The target is interleukin-1 receptor-associated kinase-a from Plakobranchidae, possibly a single domain of it.

Target sequence: MYSLNKGKTMSSSQWGSLSSGSKTKAKDSIANKSLCEIDYSVTLALIRNMDCDNGWIELASKCQYIAQQIFRLKEMRYKPNGSPTDTLLWELGCEGYKVKDLYEKLKEIRRLREVEILEEYGNVSDF

Starting minibinder: QQKAEKILEAGKKWLKRRAEYVLKDFDPNSPTYQLLMDRLDEIANSSDYSPEFQKLAQNLKIKLEKKAEKAQQQ

A model of the two together, with the target as the first chain:
């Protein structure tokens, strides 16, 4: 799809986010937060959902984890309080993933419940 | 090496968010407390982390253990 209006102005649908054009947004976009900075209640909701159905495997694969790395994460399930999802999110945060990056990956693997969790935490228009 | 510094900065933020959550409504029997304690132990005992980060994890671990002992004595 090419630019019909020469693209010199913002998208007409998002004029309400004019303040987000600055480096320092008015309330700091949740989408631009590091995964290391999200509220732990949000992390817990993701962990609860994705540990029990092994959703973290597909997420890890989408994040370019290879079989050896996925096997290593799987070993976390055998620890008394181990969580493959928690460990994956930690590692992605260490690699510089932001909330919006996780949002995109979850959409690609069709994890709509987890997408909704992030949308409620942040503003949908920020994604 | 440079990765170790990224891990230190990311880890500090991650631990801070968990500690805030655990301390707000402290319960040493909760899964969240136990998860945090396991992570602190891993950091404190691994030479892959900087001495500064190891010390931070050790100090927080000791503080939480003292809180847990106090809660169980009452």
């Amino acid at each position: 799809m090419y630019s019909l209006n020469k693209g010199k102005t913002m998208s007409s649908s998002q004029w309400g986010s004019l303040s987000s054009g600055s480096k320092t947004k008015a309330k700091d976009s949740i989408a631009n937060k590091s995964l290391c900075e999200i509220d732990y209640s949000v992390t817990l909701a993701l962990i609860r959902n994705m540990d029990c159905d092994n959703g973290w495997i597909e997420l890890a694969s989408k994040c370019q984890y290879i079989a050896q790395q996925i096997f290593r994460l799987k070993e976390m399930r055998y620890k008394p309080n181990g969580s493959p999802t928690d460990t994956l999110l930690w590692e992605l945060g260490c690699e510089g993933y932001k909330v919006k990056d996780l949002y995109e990956k979850l959409k690609e693997i069709r994890r709509l419940r987890e997408v909704e969790i992030l949308e409620e935490y942040g503003n949908v228009s920020d994604f | 090496q440079q990765k170790a510094e990224k891990i230190l900065e990311a880890g500090k933020k991650w631990l801070k968010r968990r500690a805030e959550y655990v301390l707000k409504d402290f319960d040493p029997n909760s899964p969240t407390y136990q998860l945090l304690m396991d992570r602190l132990d891993e950091i404190a005992n691994s030479s892959d982390y900087s001495p500064e980060f190891q010390k931070l994890a050790q100090n927080l671990k000791i503080k939480l253990e003292k809180k847990a002992e106090k809660a169980q004595q009452q």

Every structure and binding outcome described here is a computational prediction, not a measurement.

Q34I+R39A, in the binder's second helix, is predicted to be very damaging. In the parent, Q34 rests against target N81, while R39 forms a salt bridge with target D86 and lies against target W90. Alanine offers neither the charge nor the reach of arginine, which may explain why the variant has no reliable binding mode.

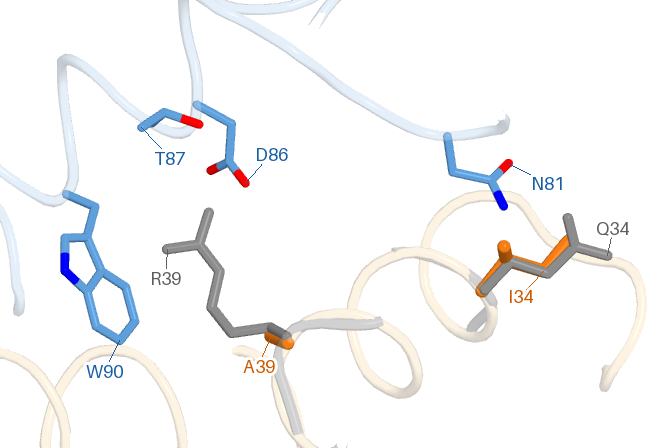
Q34I+R39A overlaid on the parent's pose near target N81, D86 and W90, with old side chains gray, new ones orange and target residues blue. Only one of the repeated predictions is pictured each time, with dashes for its possible hydrogen bonds; some don't hold up in repeat predictions, and the text doesn't count them.

K13L+R18Y, in the first helix, also scores far below the parent. K13 had paired with target E37, and R18 had paired with target D86 and hydrogen-bonded to target Y40. The variant cannot be placed with confidence, perhaps because it gives up positive charges facing acidic residues.

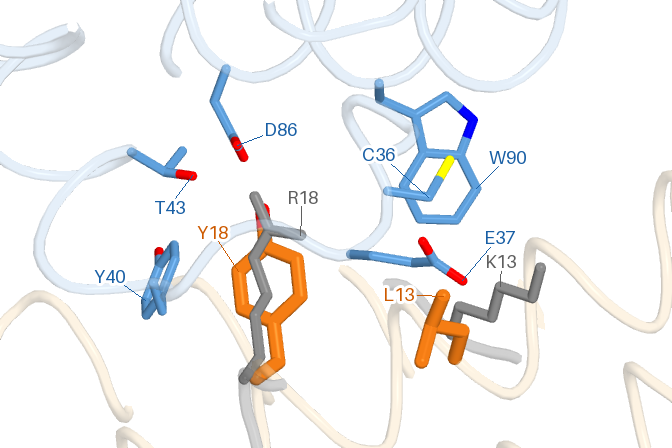
K13L+R18Y overlaid on the parent's pose, with target E37, Y40 and D86.

K6Y+W14V is predicted to destabilize the complex. K6 only grazes target C94 and E95, but W14 nestles among target L35, C36, L89 and W90. Valine is probably too small for this hydrophobic patch, although the new pose is too uncertain to tell.

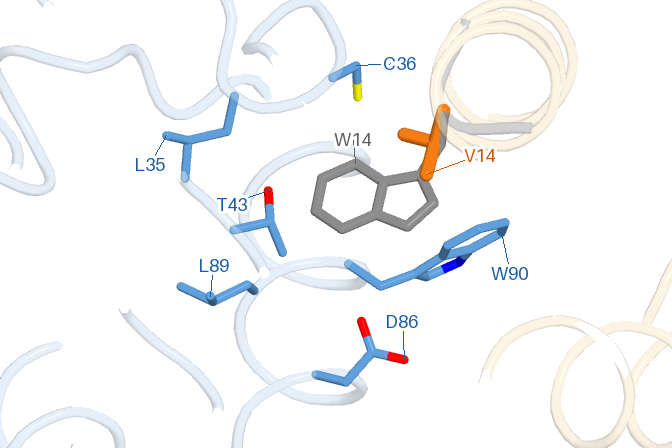
W14V beside target L35, C36, L89 and W90.

W14S+Y21M is predicted to be severely harmful. Serine puts a small polar group in place of the indole, and methionine removes the ring that lay against target Y40, S41 and L44. No dependable pose emerges, and either loss of aromatic surface could be responsible.

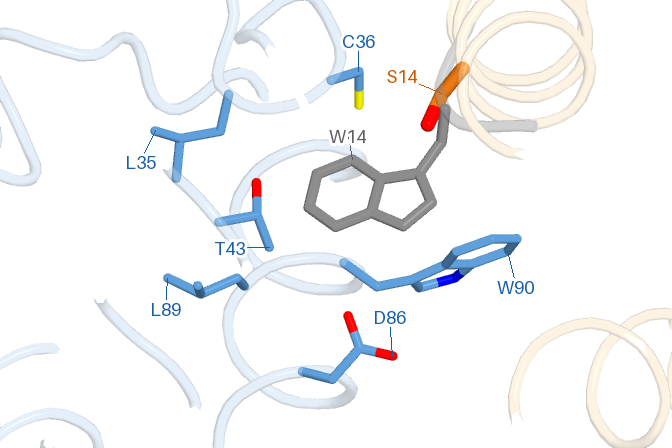
W14S overlaid on the parent's pose, with target L35, C36, L89 and W90.

K3L+R17H scores below the parent and leaves the docking uncertain. Leucine cannot keep K3's salt bridge to target E95. R17 sits near the like charge of target K33, yet hydrogen-bonds to the backbone of target E37, which the shorter histidine may not reach.

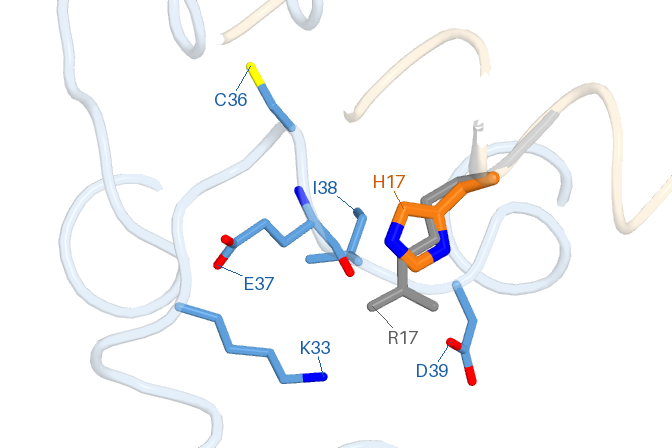
R17H overlaid on the parent's pose, near target K33 and E37.

R17K+R18Y is predicted to be harmful, again without a well-defined complex. Lysine keeps the charge at position 17 but lacks arginine's broad array of hydrogen-bond donors. Tyrosine brings a rigid ring to position 18, next to target Y40, where it may fit poorly.

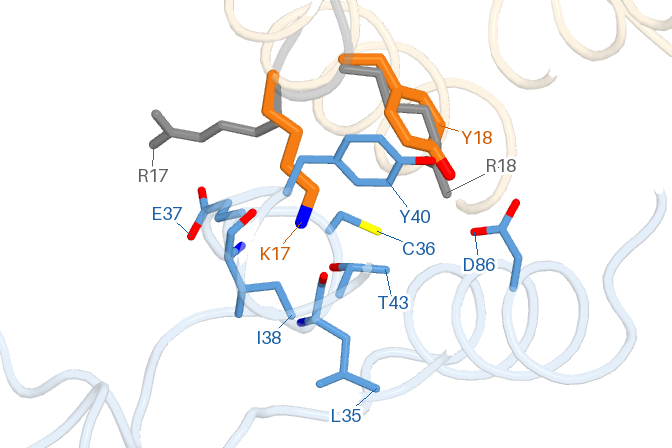
R17K+R18Y overlaid on the parent's pose, with target E37, Y40 and D86.

With R18P+R39H, the variant scores far below the parent and finds no convincing orientation. Both arginines that paired with target D86 are gone, and proline is also likely to distort the first helix.

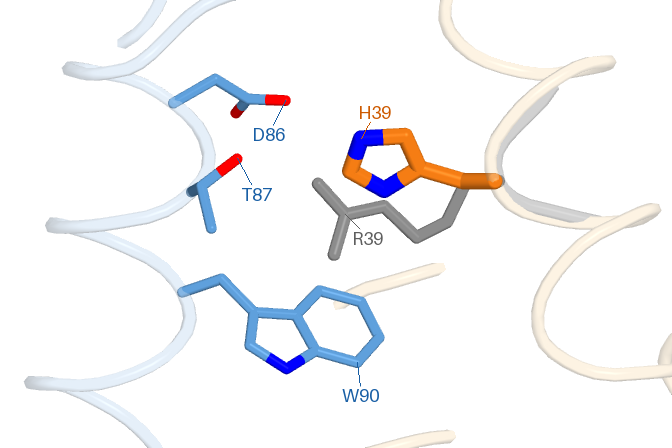
R39H overlaid on the parent's pose, near target D86, T87 and W90.

K3R+R39Y is predicted to be damaging. Position 3 stays positive, so suspicion falls on the tyrosine, which could lean on target W90 but cannot form a salt bridge with target D86. The pose is too doubtful to confirm this.

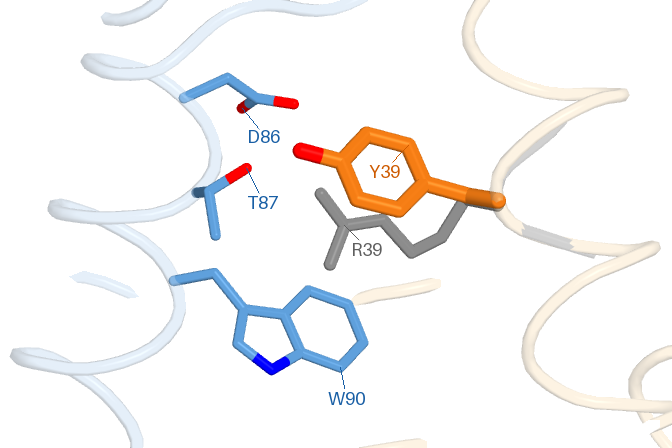
R39Y overlaid on the parent's pose, near target D86, T87 and W90.

K3R+A10N is predicted to stabilize the complex greatly and becomes the new parent. R3 preserves the salt bridge to target E95. Where A10 simply touched target C36 and C94, N10 stays against C94 and hydrogen-bonds to the backbone of target G93 and C94. Binder K6 now engages E95 through a salt bridge and a backbone hydrogen bond, while binder K13 slips off C36. An amide suits the exposed backbone at the end of a target helix, so N10 plausibly drives the gain, though it is not tested alone.

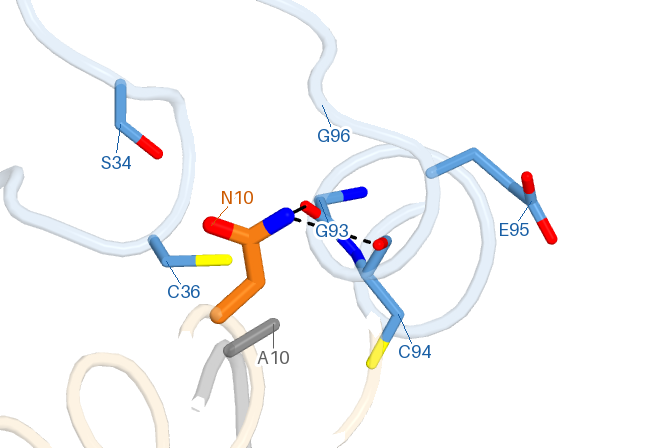
A10N beside target C36, G93, C94 and E95.

R3L+R17Y falls far below this new parent. L3 makes no lasting contact with the target, and binder K6 also loses its salt bridge to target E95. Y17 still touches target E37 but drops the backbone hydrogen bond. Binder L35 shifts from target N81 to Y40, and binder Y21 leaves target L44, suggesting that the disturbance spreads across the interface.

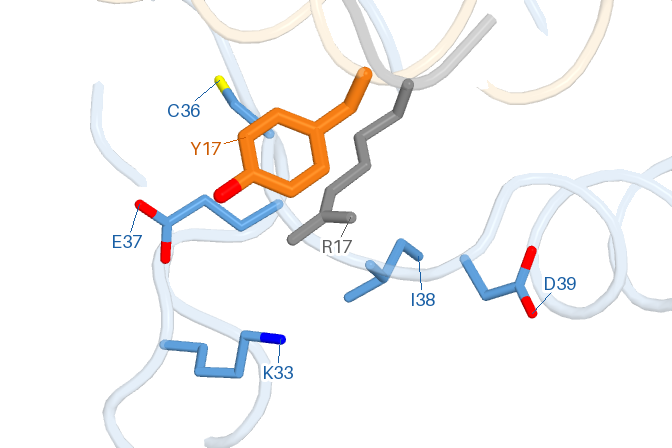
R17Y near target K33, C36 and E37.

R3N+F53I is predicted to be highly destabilizing. Neither new residue holds on to the target: R3 had paired with target E95, and F53, in the third helix, had rested on target W90. The binder also loses the salt bridge from K6 to E95 and the hydrogen bond from its loop residue Y49 to W90. New contacts, binder I7 with E95 and binder E42 with target K79, apparently do not compensate.

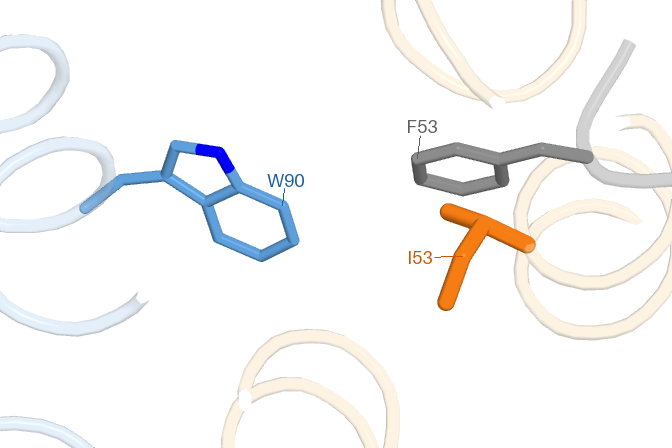
F53I next to target W90.

K13R+I43L, though chemically conservative, is predicted to be very harmful. R13 keeps the salt bridge to target E37, and L43, in the second helix, still meets target W90. Binder W14 gains a hydrogen bond to the W90 backbone, while binder K6 loses its ion pair with target E95 and binder L35 leaves target N81. These modest shifts do not readily explain so large a drop.

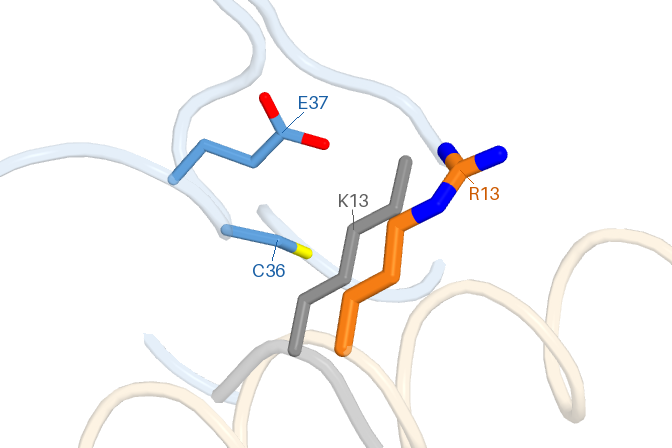
K13R beside target C36 and E37.

G11W+R39F scores far below the parent, with no trustworthy placement. G11, in the first helix, just brushes target W90 and C94, so tryptophan may be too bulky there. Phenylalanine can supply neither R39's salt bridge to target D86 nor the hydrogen bond it makes to target T87 in this parent.

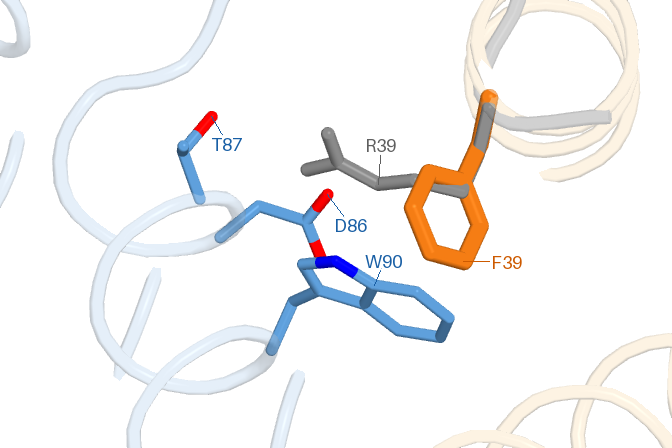
R39F overlaid on the parent's pose, near target D86, T87 and W90.

Q34K+D38F is predicted to be advantageous and is carried forward. K34 settles against target N81, which Q34 had come to touch only lightly. F38 trades the aspartate's hydrogen bond to N81 for a broad contact with target M76, K79, N81 and G82. Binder R39 now also lies against target T87, and binder E42 pairs with target K79, although binder Y21 and L35 part from target L44 and N81, respectively. Covering this loop with a ring may be worth more than an exposed hydrogen bond, but the two mutations share the credit.

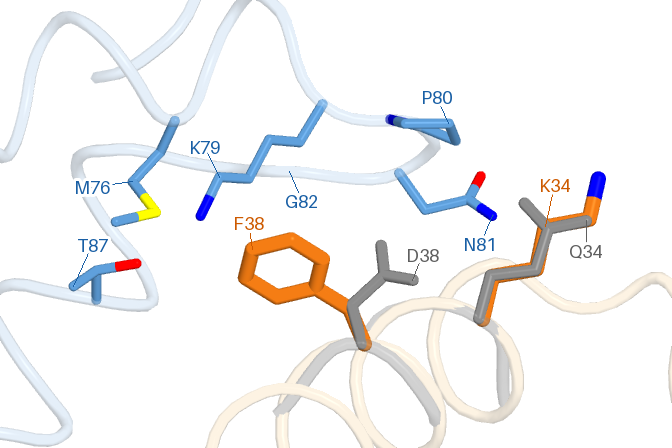
Q34K+D38F with the previous binder overlaid on the new pose, near target M76, K79, N81 and G82.

R18S+P31E is predicted to be helpful and becomes the parent in turn. E31, in the second helix, exchanges proline's contact with target L44 for a salt bridge to target R48. By this stage R18 hydrogen-bonds to target T43 and the backbone of target I38; S18 gives up these bonds but stays against target Y40. Binder W14 shifts from target L35 to T43, binder R17 gains target C36 and the L35 backbone, and binder N10 leaves C36. Position 18 can therefore do without arginine here, perhaps because a small residue leaves room for its neighbors, as tyrosine would not.

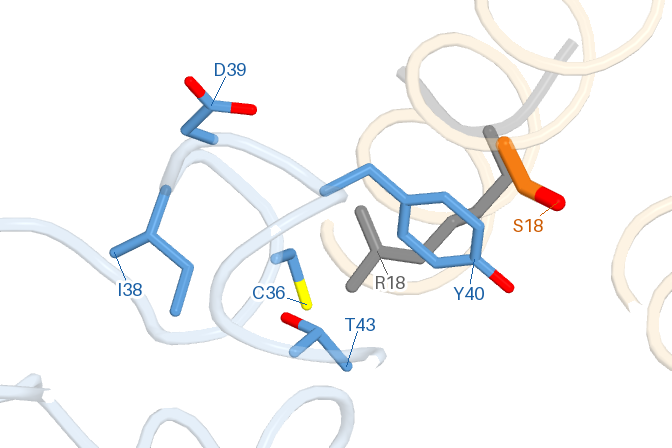
R18S beside target I38, Y40 and T43.

W14R+R17D is predicted to be harmful, so the parent stands. R14 hydrogen-bonds to the backbone of target L35 and I38, as R17 did, and still touches target C36 and W90, but it loses the tryptophan's contacts with target T43 and L89. D17 scarcely reaches the target and brings a negative charge near target E37. Binder Y49 also loses its packing with W90. Moving the arginine seems unable to replace a hydrophobic anchor and a hydrogen-bond donor working together.

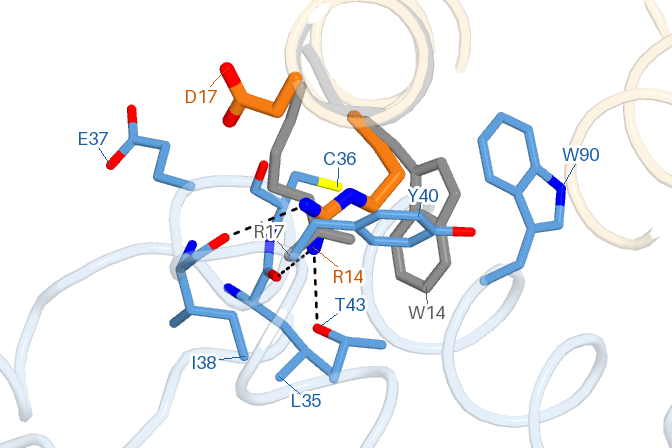
W14R+R17D among target L35, C36, E37, I38, T43 and W90.

The best design carries K3R+A10N+R18S+P31E+Q34K+D38F. It scores far above the starting binder, and its interface is predicted with confidence.

Final sequence: QQRAEKILENGKKWLKRSAEYVLKDFDPNSETYKLLMFRLDEIANSSDYSPEFQKLAQNLKIKLEKKAEKAQQQ

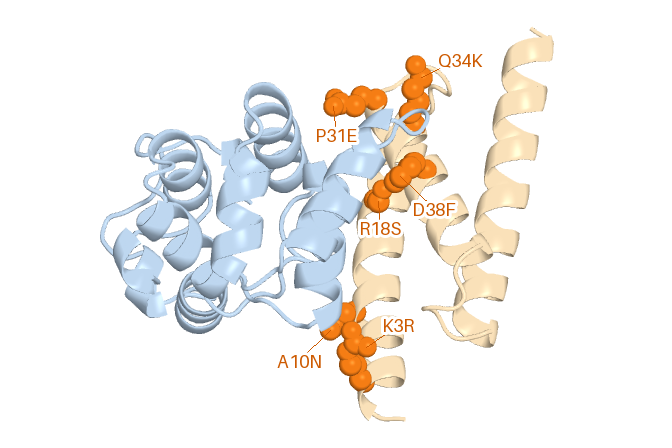
The final complex, with the target pale blue, the binder pale orange and the side chains that differ from the start as orange spheres.

Because the mutations come in pairs, the preferences at single positions are inferences. The predictions favor a hydrophobic center, with binder W14 against target C36, L89 and W90, and binder L15, I43, Y49 and F53 gathered around W90. Aromatic rings also suit binder position 21, by target Y40, and position 38, over target M76 and the K79 to G82 loop.

Around this center, the predictions favor complementary charges: binder R3 and K6 for target E95, K13 for target E37, R39 for target D86, and E31 and E42 for target R48 and K79. Exposed target backbone is well served by asparagine at binder position 10 and arginine at 17, with a small serine accepted at 18.

The changes to avoid are those found only in lower-scoring variants: replacing binder W14, R17 or R39, removing the positive charge at 3, placing tyrosine or proline at 18, and putting a bulky residue at 11. Even conservative swaps at 13 and 43, made together, are predicted to weaken binding sharply.